# Side-chain requirements for a minibinder against an XRE family regulator

The target is an XRE family transcriptional regulator from Eubacteriales, or possibly one domain of it. Its binding site spans several helices and an adjoining loop, and mixes charged and nonpolar side chains. The structures and outcomes described here are computed predictions that no experiment has verified.

Target sequence: MTEEEKRFHEKVAGRLFEMRDAAGMTQEKLAEKAGVQSNSIHRYEVADRKIGLYTAVKVADALNTTVERLIPEEYIHKTEKTDIEREAEDVFHQLSPEEQKMLLRQMKGLLAVPA

Starting binder, 94 residues: SEEDEEMESEEILLTRKEFKKIAKKATKAIIKAKKEGKMSPEEFKFNLNILKSVADAEVDKEGYLEVYVLKGNAPLASRILRKEYKKAKKLRGE

Predicted structure:
């Protein structure tokens, strides 16, 4: 196993631990919910066992998140965002749910107007 | 479907009392390694997470934490756990 591959699995293990801890879920409960062996979560978290793709999907589902959140950021293909796109996201997240609904309706209205 | 892969590892058995003692020693060593520039921030976080993951584990019917440690190029936390486990076994007469 290459040093890079070893680092990849260690990072996945760390992200799994952090997401489980943030969810307030025990290793046993996560294992039960994901349908894996009782000691498997611990073994993934210490990088003693490499988590496979199918298992990663089940574990992510059990944590109400995505497999992407387990992958180290440097391995995620990122679409380059313009400055206006980034600013729009920041503003949108600061709005109330009702303001978000109203803004989305206005944006959809612009799509219906011929250029 | 992909199956998970197991690494070459050793299962070690520690009581919570033994683990707490070892974890204190391991944490000091990890902090020292970071301060000396021998450990990246990512390695530092992972080594601490190993100890926290062991702390979160349930004990078996006999009161032992089942801990898995890599036999090869292992993280510092795992190497310390294995080394101190051998000492704990000697003290127990095993």
């Amino acid at each position: 196993m290459t040093e890079e591959e070893k680092r990849f699995h260690e990072k996945v293990a760390g992200r799994l631990f952090e997401m489980r801890d943030a969810a307030g879920m025990t290793q046993e409960k996560l294992a039960e919910k994901a349908g894996v062996q009782s000691n498997s979560i611990h073994r993934y978290e210490v990088a003693d066992r490499k988590i496979g793709l199918y298992t990663a999907v089940k574990v992510a589902d059990a944590l109400n998140t995505t497999v992407e959140r387990l992958i180290p950021e440097e391995y995620i293909h990122k679409t380059e965002k313009t400055d206006i796109e980034r600013e729009a996201e920041d503003v949108f997240h600061q709005l109330s749910p009702e303001e978000q609904k109203m803004l989305l309706r206005q944006m959809k209205g612009l799509l219906a107007v011929p250029a | 479907s992909e199956e998970d892969e197991e690494m070459e590892s050793e299962e070690i058995l520690l009581t919570r009392k033994e683990f707490k003692k070892i974890a204190k020693k391991a944490t000091k060593a990890i902090i020292k390694a970071k301060k000396e520039g021998k450990m990246s921030p990512e390695e530092f976080k992972f080594n601490l997470n190993i100890l926290k993951s062991v702390a979160d584990a349930e004990v078996d019917k006999e009161g032992y934490l089942e801990v898995y440690v890599l036999k090869g190029n292992a993280p510092l936390a795992s190497r310390i756990l294995r080394k101190e486990y051998k000492k704990a076994k000697k003290l127990r007469g095993e």

The binder meets the target mainly through its N-terminal loop, second helix and second strand. Each trial modifies the working design, the best so far, and is compared with it. Substituted residues always belong to the binder, and their contact partners to the target.

## Trial 1. Position 40

Ser40, a loop residue with no persistent target contact, changes to Thr. The substitution is predicted to be affinity-neutral and is not kept. Thr40 also stays clear of the target, and the loss of binder Glu42's salt bridge to Lys11 has no evident cost.

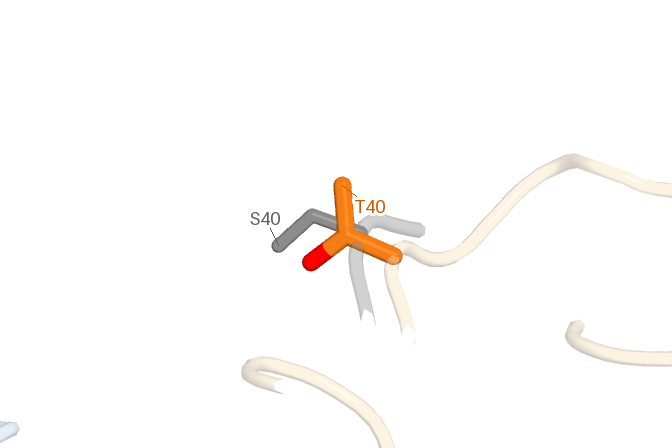
Ser40 to Thr, with the old side chain gray and the new one orange; target residues, blue in these close-ups, are too distant to appear here. Each close-up shows one of several predicted models, with close polar atoms joined by dashes; the text counts only contacts that most of the models share.

## Trial 2. Positions 1, 42, 50 and 58

The substitutions are Ser1 to Gly, Glu42 to Gly, Ile50 to Leu and Glu58 to Asp. The original residues touch Tyr54, Lys11, Val46 and Glu28, respectively. Predicted recognition of the target is intact, and the working design stands. Both glycines lose contact, Leu50 still meets Val46, and Asp58 remains near the like-charged Glu28. The lost contacts seem dispensable, although gains elsewhere may offset them.

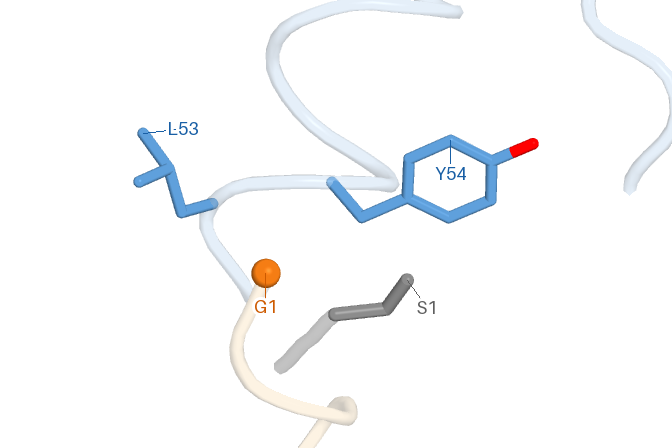
Ser1 to Gly, with target Leu53 and Tyr54.

## Trial 3. Positions 1 and 68

Ser1, beside Tyr54, changes to Trp, and Tyr68 to Asn. On the second strand, Tyr68 hydrogen-bonds to Asn39 and rests against Arg43 and Asp48. Introducing the pair decreases predicted affinity, so it is discarded. Trp1 only grazes Ile51 and Gly52, while Asn68 retains just Asp48. A small polar residue may cover this surface poorly, but the two effects cannot be separated.

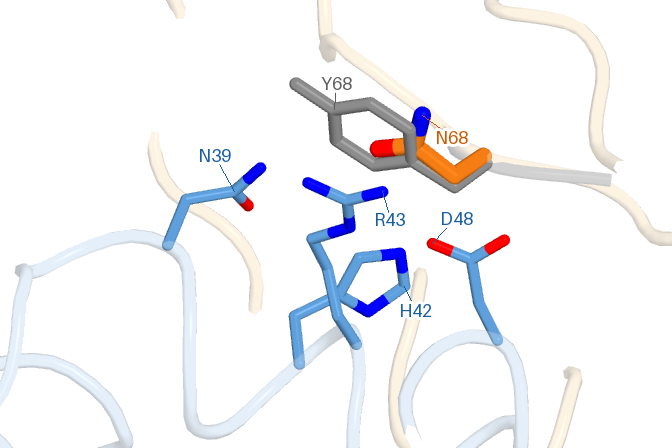
Tyr68 to Asn, with target Asn39, His42, Arg43 and Asp48.

## Trial 4. Positions 46 and 53

In the second helix, Phe46 changes to Leu and Ser53 to Ile. Phe46 lies against Glu10, Ala13 and Val46, while Ser53 hydrogen-bonds to Gln27, His42 and Glu45. The pair is predicted to be strongly affinity-reducing and is dropped. No reliable binding orientation emerges. Isoleucine lacks serine's hydroxyl and may crowd its polar partners, though losing the aromatic ring could also matter.

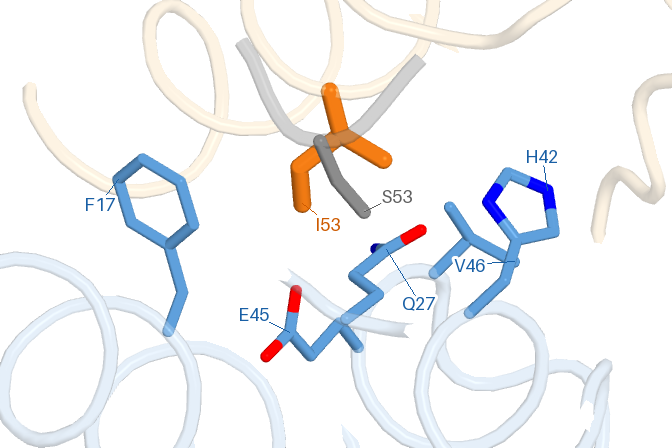
Ser53 to Ile, with target Phe17, Gln27, His42, Glu45 and Val46.

## Trial 5. Position 57

Ala57, just beyond the second helix and in marginal contact with Gln27, changes to Leu. Predicted recognition is better, and this variant becomes the working design. Leu57 reaches His42, probably covering surface that alanine leaves open. Binder Tyr68 also gains a backbone hydrogen bond to His42, and binder Leu70 settles against Asp48.

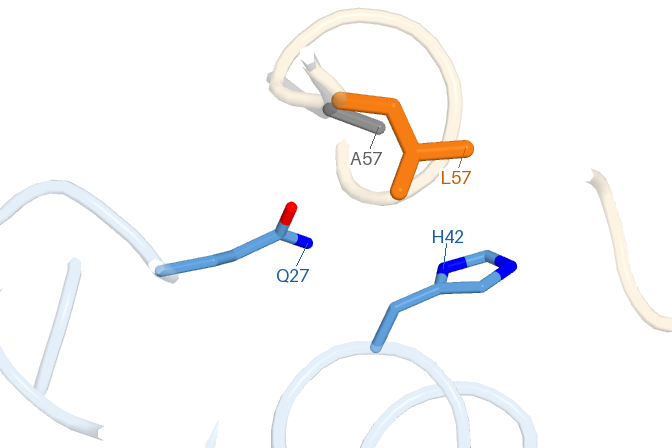
Ala57 to Leu, with target Gln27 and His42.

## Trial 6. Position 49

Asn49, which touches Phe17 and hydrogen-bonds to Glu18 from the second helix, changes to Arg. Introducing it lowers predicted affinity, and Asn49 stays. Arg49 contacts Gly14 and Phe17 and forms a salt bridge with Glu18, but binder Lys45 loses its own bridge there. The new residue may simply displace a neighbour from their shared partner.

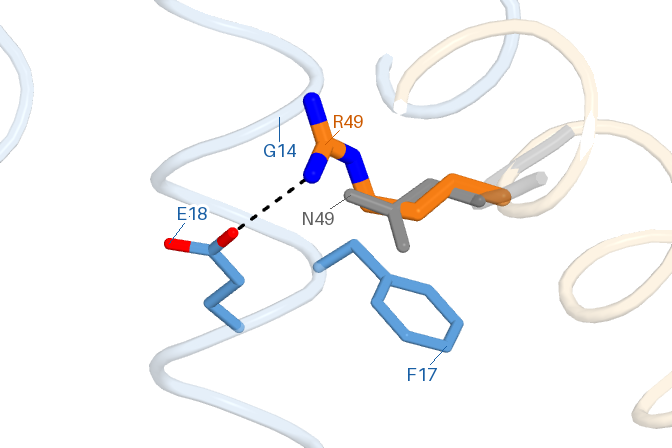
Asn49 to Arg, with target Gly14, Phe17 and Glu18.

## Trial 7. Positions 4, 45, 52 and 53

Asp4 changes to Ser, Lys45 to Arg, Lys52 to Ile and Ser53 to Asn. Asp4 hydrogen-bonds to Tyr44, Thr55 and the Gly52 backbone, Lys45 pairs with Glu18, Lys52 leans on Phe17, and Ser53 bonds to Gln27, His42 and Glu45. The set is predicted to be strongly affinity-reducing and is not adopted. The complex cannot be modelled with confidence. Disturbing the polar networks at positions 4 and 53 is a plausible cause, but neither is isolated.

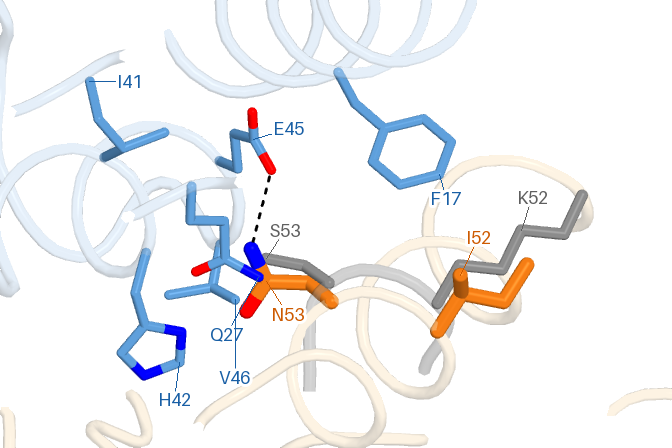
Ser53 to Asn and Lys52 to Ile, with target Phe17, Gln27, Ile41, His42, Glu45 and Val46.

## Trial 8. Positions 45 and 49

Lys45 and Asn49, which share Glu18 as a partner, both change to Arg. Predicted recognition is poorer, and the pair is set aside. Arg49 again takes Glu18, leaving Arg45 without a lasting contact. This supports the idea that two positive side chains compete here.

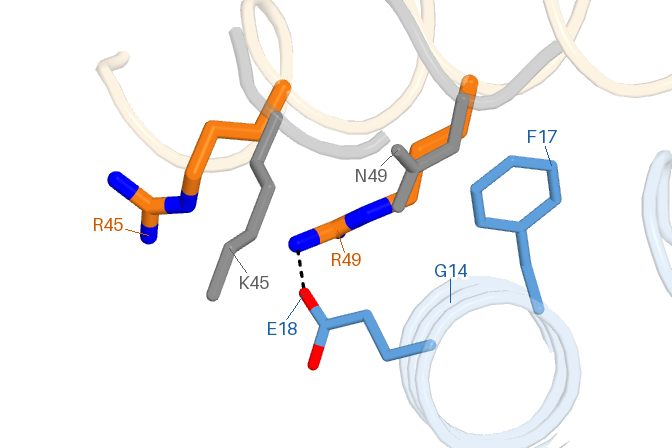
Asn49 to Arg and Lys45 to Arg, with target Gly14, Phe17 and Glu18.

## Trial 9. Position 45

Lys45, salt-bridged to Glu18, changes to Arg on its own. This leaves predicted affinity essentially unchanged, and Lys45 remains. Arg45 preserves the bridge, so either positive residue appears to serve, and the preceding decline probably arises at position 49.

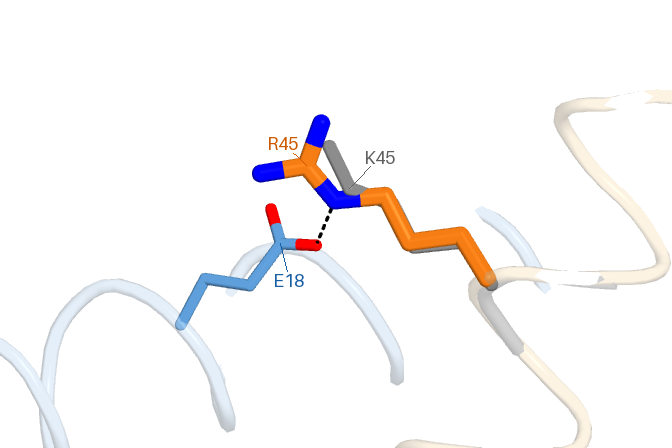
Lys45 to Arg, with target Glu18.

## Trial 10. Positions 2, 3, 46 and 56

Binder Glu2 and Glu3, both skimming Gly52, each change to Gln. Phe46, against Glu10 and Val46, changes to Tyr, and Asp56, which touches Gln27 and pairs with Arg20, to Gly. The set is predicted to be affinity-reducing and is discarded. The glutamines make little or no contact, Tyr46 trades nonpolar contact with Val46 for a hydrogen bond to its backbone, and Gly56 gives up the salt bridge. Either of the last two changes could account for the decline.

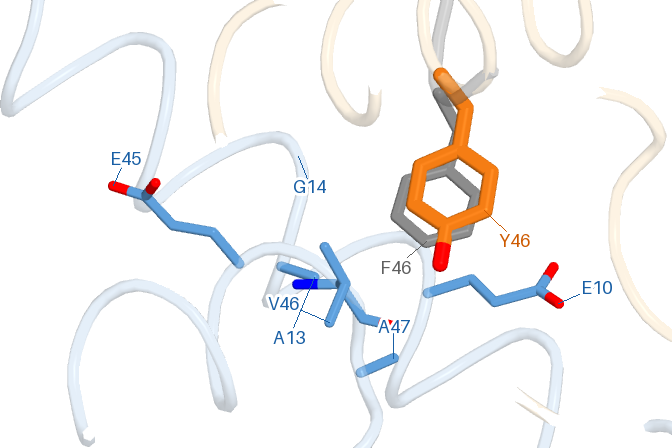
Phe46 to Tyr, with target Glu10, Ala13, Gly14, Glu45, Val46 and Ala47.

## Trial 11. Positions 4, 42, 45 and 66

Asp4 changes to Glu, Glu42 to Asp, Lys45 to Arg and Glu66 to Pro. Asp4 bonds to Tyr44, Thr55 and Gly52, and Lys45 to Glu18, while Glu42 and Glu66 only brush Lys11 and His42, respectively. Predicted recognition is better, and all four enter the working design.

The longer Glu4 keeps the hydrogen bonds and now lies along Ile51 and Gly52, and Asp42 forms a salt bridge with Lys11. Arg45 and Pro66 behave much like their predecessors. Positions 4 and 42 offer plausible explanations, though neither is tested alone.

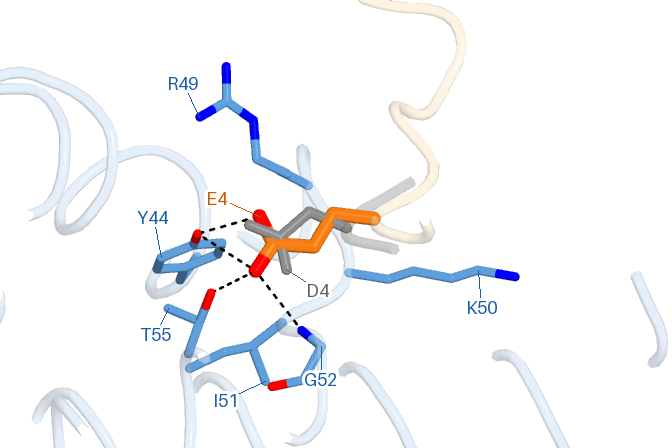
Asp4 to Glu, with target Tyr44, Arg49, Lys50, Ile51, Gly52 and Thr55.

## Trial 12. Positions 57 and 67

Leu57, resting on His42, changes to Arg, and Val67, a strand residue at the fringe of His42, to Ser. Introducing them sharply decreases predicted affinity, and neither is kept. The model finds no dependable arrangement for the complex. Arginine may suit the His42 surface poorly, or serine may destabilize the strand.

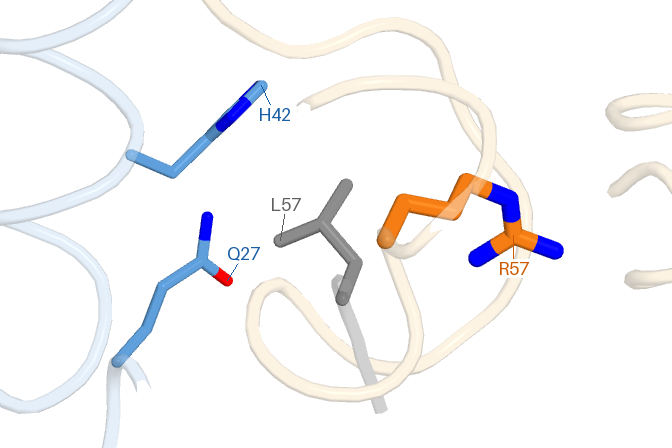
Leu57 to Arg, with the variant laid onto the earlier design's pose beside target Gln27 and His42.

## Trial 13. Positions 46 and 49

Phe46, against Glu10, Val46 and Ala47, changes to Leu, and Asn49, against Phe17 and Glu18, to Thr. The pair is predicted to be affinity-reducing and is dropped. Leu46 reaches only Glu10, and Thr49 keeps Phe17 but loses the Glu18 hydrogen bond. Both replacements seem to have too little reach.

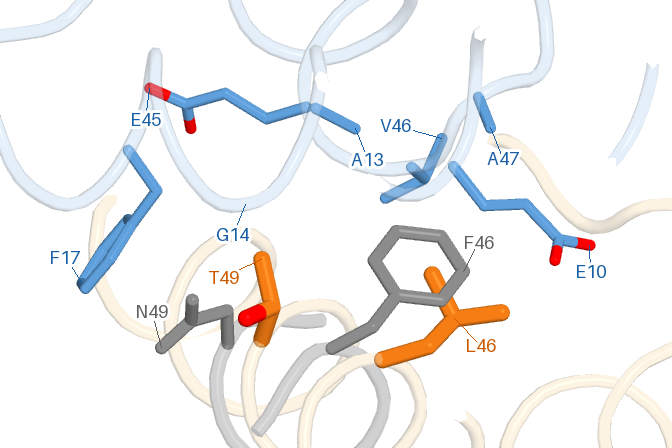
Phe46 to Leu and Asn49 to Thr, with target Glu10, Ala13, Gly14, Phe17, Glu45, Val46 and Ala47.

## Trial 14. Positions 45 and 46

Arg45, paired with Glu18, returns to Lys, and Phe46, spanning Glu10, Val46 and Ala47, changes to Leu. Predicted recognition is much poorer, so the working design stands. Lys45 holds the salt bridge, whereas Leu46 again loses Val46 and Ala47. Since Lys and Arg were interchangeable earlier, the missing ring is the likelier cause, although the contacts do not explain why this decline exceeds the previous one.

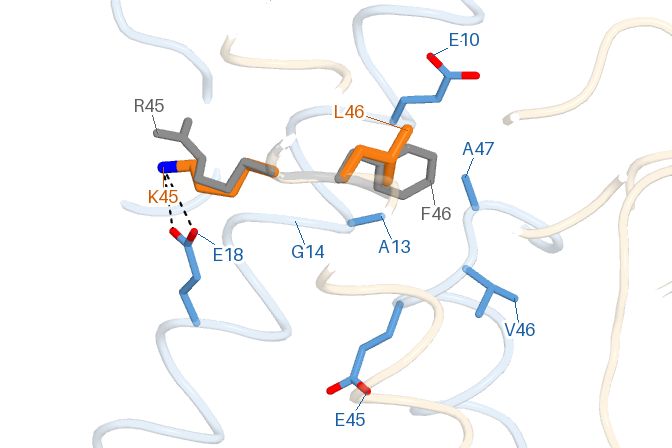
Phe46 to Leu and Arg45 to Lys, with target Glu10, Ala13, Gly14, Glu18, Glu45, Val46 and Ala47.

## Trial 15. Position 68

Tyr68, which hydrogen-bonds to Asn39 and covers His42, Arg43 and Asp48, changes to Asp. Introducing it decreases predicted affinity, and Tyr68 is retained. Asp68 gains a salt bridge with Arg43 but sits close to the like-charged Asp48 and no longer covers His42. Repulsion and reduced coverage probably outweigh the new bridge.

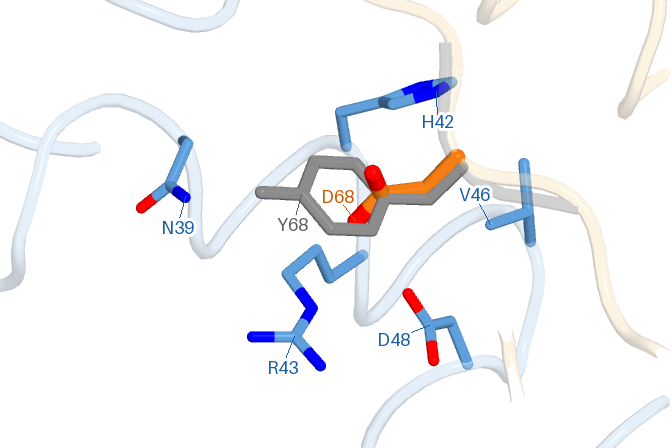
Tyr68 to Asp, with target Asn39, His42, Arg43, Val46 and Asp48.

## Trial 16. Positions 7, 9, 45 and 73

Met7 and Ser9 each change to Tyr, Arg45 to Lys and Asn73 to Gln. Met7 touches Met1 and Asp48, Ser9 hydrogen-bonds to Asp48, Arg45 pairs with Glu18, and Asn73 bonds to Glu3 and Lys6. The set is predicted to be strongly affinity-reducing and is discarded.

The tyrosines touch more of the target, and Lys45 keeps its bridge. However, Tyr9 loses the hydrogen bond to Asp48, Gln73 that to Glu3, and binder Asn49 that to Glu18. Added bulk apparently fails to compensate for these polar contacts.

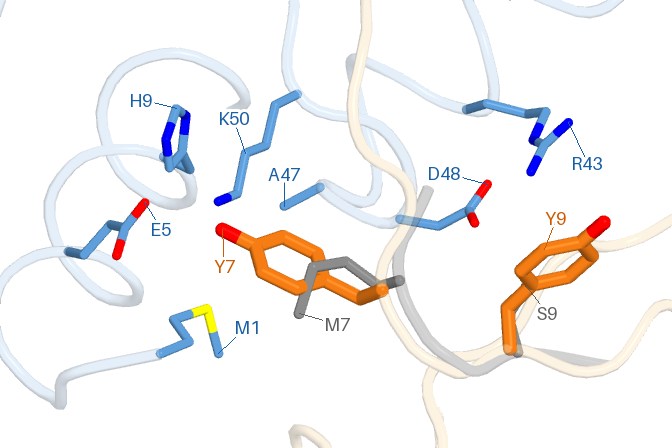
Met7 to Tyr and Ser9 to Tyr, with target Met1, Glu5, His9, Arg43, Ala47, Asp48 and Lys50.

## Trial 17. Positions 6 and 68

Glu6, salt-bridged to Arg43 and Arg49, changes to Tyr. Tyr68, bonded to Asn39 and covering His42, Arg43 and Asp48, changes to Val. Predicted recognition is better, and both join the working design.

Tyr6 lies against Arg49 and hydrogen-bonds to it, while binder Glu4 gains a salt bridge to the same arginine. Val68 gives up Asn39 but keeps the other contacts and adds Val46. Read with the Asn and Asp variants, this suggests that nonpolar coverage matters more at position 68 than the bond to Asn39, although Tyr6 may share the credit.

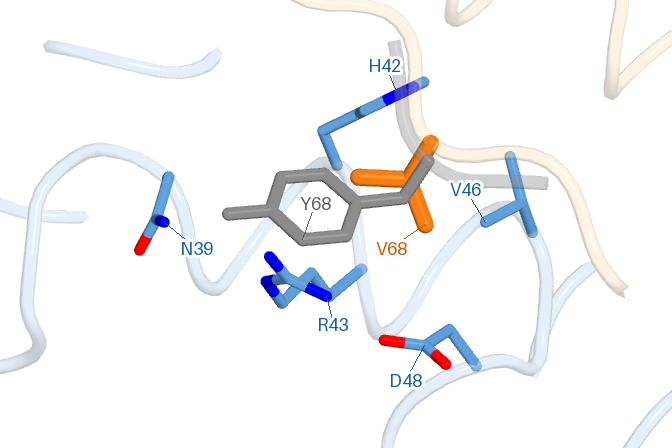
Tyr68 to Val, with target Asn39, His42, Arg43, Val46 and Asp48.

## Trial 18. Positions 66 and 73

Pro66, at the edge of His42, changes to Ser, and Asn73, whose backbone bonds to Lys6, to Trp. The pair leaves predicted affinity about the same and is not carried forward. Ser66 remains peripheral, while Trp73 spreads over Met1, Thr2, Glu3 and Lys6. The contacts do not explain why this larger footprint brings no gain.

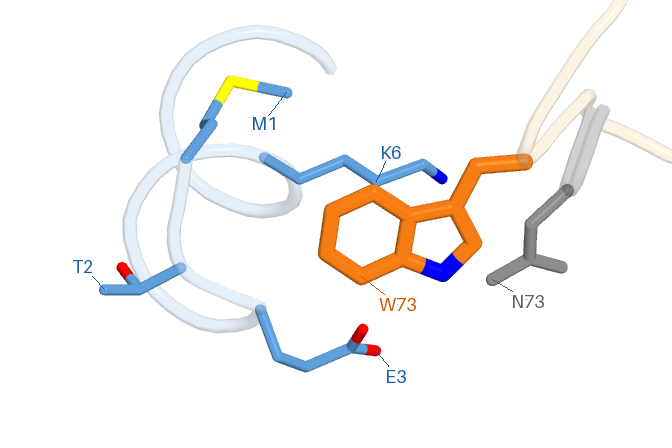
Asn73 to Trp, with target Met1, Thr2, Glu3 and Lys6.

## Trial 19. Positions 4 and 56

Glu4, bonded to Tyr44, Arg49, Gly52 and Thr55, changes to Phe, and Asp56, against Arg20 and Gln27, to Glu. The pair is predicted to be strongly affinity-reducing and is dropped. Glu56 keeps the Arg20 bridge but approaches the like-charged Asp21. Phe4 makes no stable contact, and binder Glu5 and Tyr6 lose their hydrogen bonds to Lys50 and Arg49. Removing the carboxylate probably releases this part of the loop, though Glu56 may contribute to the decline.

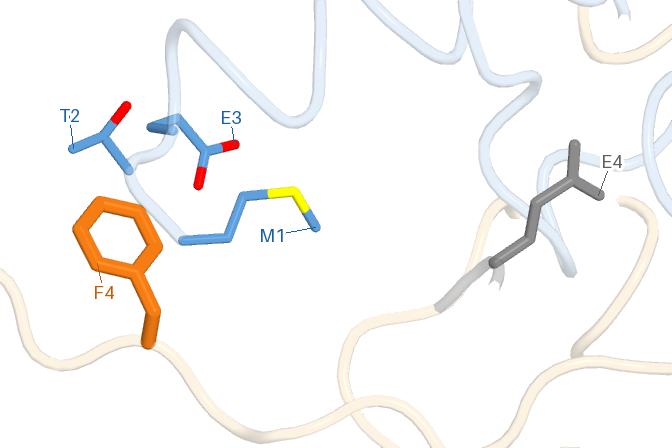
Glu4 to Phe, with the old binder laid onto the new pose beside target Met1, Thr2 and Glu3.

## The resulting design

The best design overall is that of trial 17, which has a confidently modelled interface and is predicted to bind far better than the start. It carries Asp4 to Glu, Glu6 to Tyr, Glu42 to Asp, Lys45 to Arg, Ala57 to Leu, Glu66 to Pro and Tyr68 to Val.

Final sequence: SEEEEYMESEEILLTRKEFKKIAKKATKAIIKAKKEGKMSPDEFRFNLNILKSVADLEVDKEGYLPVVVLKGNAPLASRILRKEYKKAKKLRGE

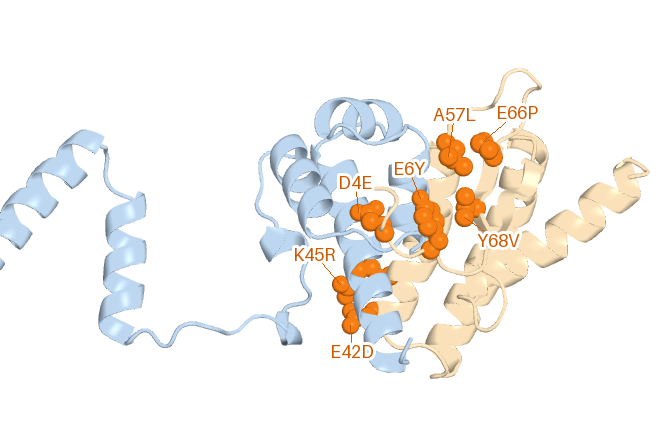
The whole final complex, with the target pale blue, the binder pale orange and side chains that differ from the start as orange spheres.

## What the target wants from a binder

In the binder's N-terminal region, the predictions favor an acidic residue at position 4, directed at target Tyr44, Thr55 and the Gly52 backbone. Tyr6 is accommodated against Arg49, and Met7 and Ser9 hold Asp48.

Along the second helix, they favor Phe46 over the target's Val46 and Ala47, and the small hydroxyl side chain of Ser53 among Gln27, His42 and Glu45. Asn49 and a positive residue at 45 share Glu18, while Asp56 pairs with Arg20. Around target His42 they favor nonpolar residues, Leu57 and Val68. Of all the retained substitutions, only Leu57 is shown to help on its own.

The predictions argue against Arg at 49 and Asp at 68. Less certainly, because these changes come in combinations, they also disfavor Leu at 46, larger residues at 9 or 53, Arg at 57 and loss of the acid at 4. Positions 40, 66 and 73 appear more tolerant. Throughout, an added salt bridge or a larger footprint does not by itself improve predicted binding, particularly when it displaces an existing contact.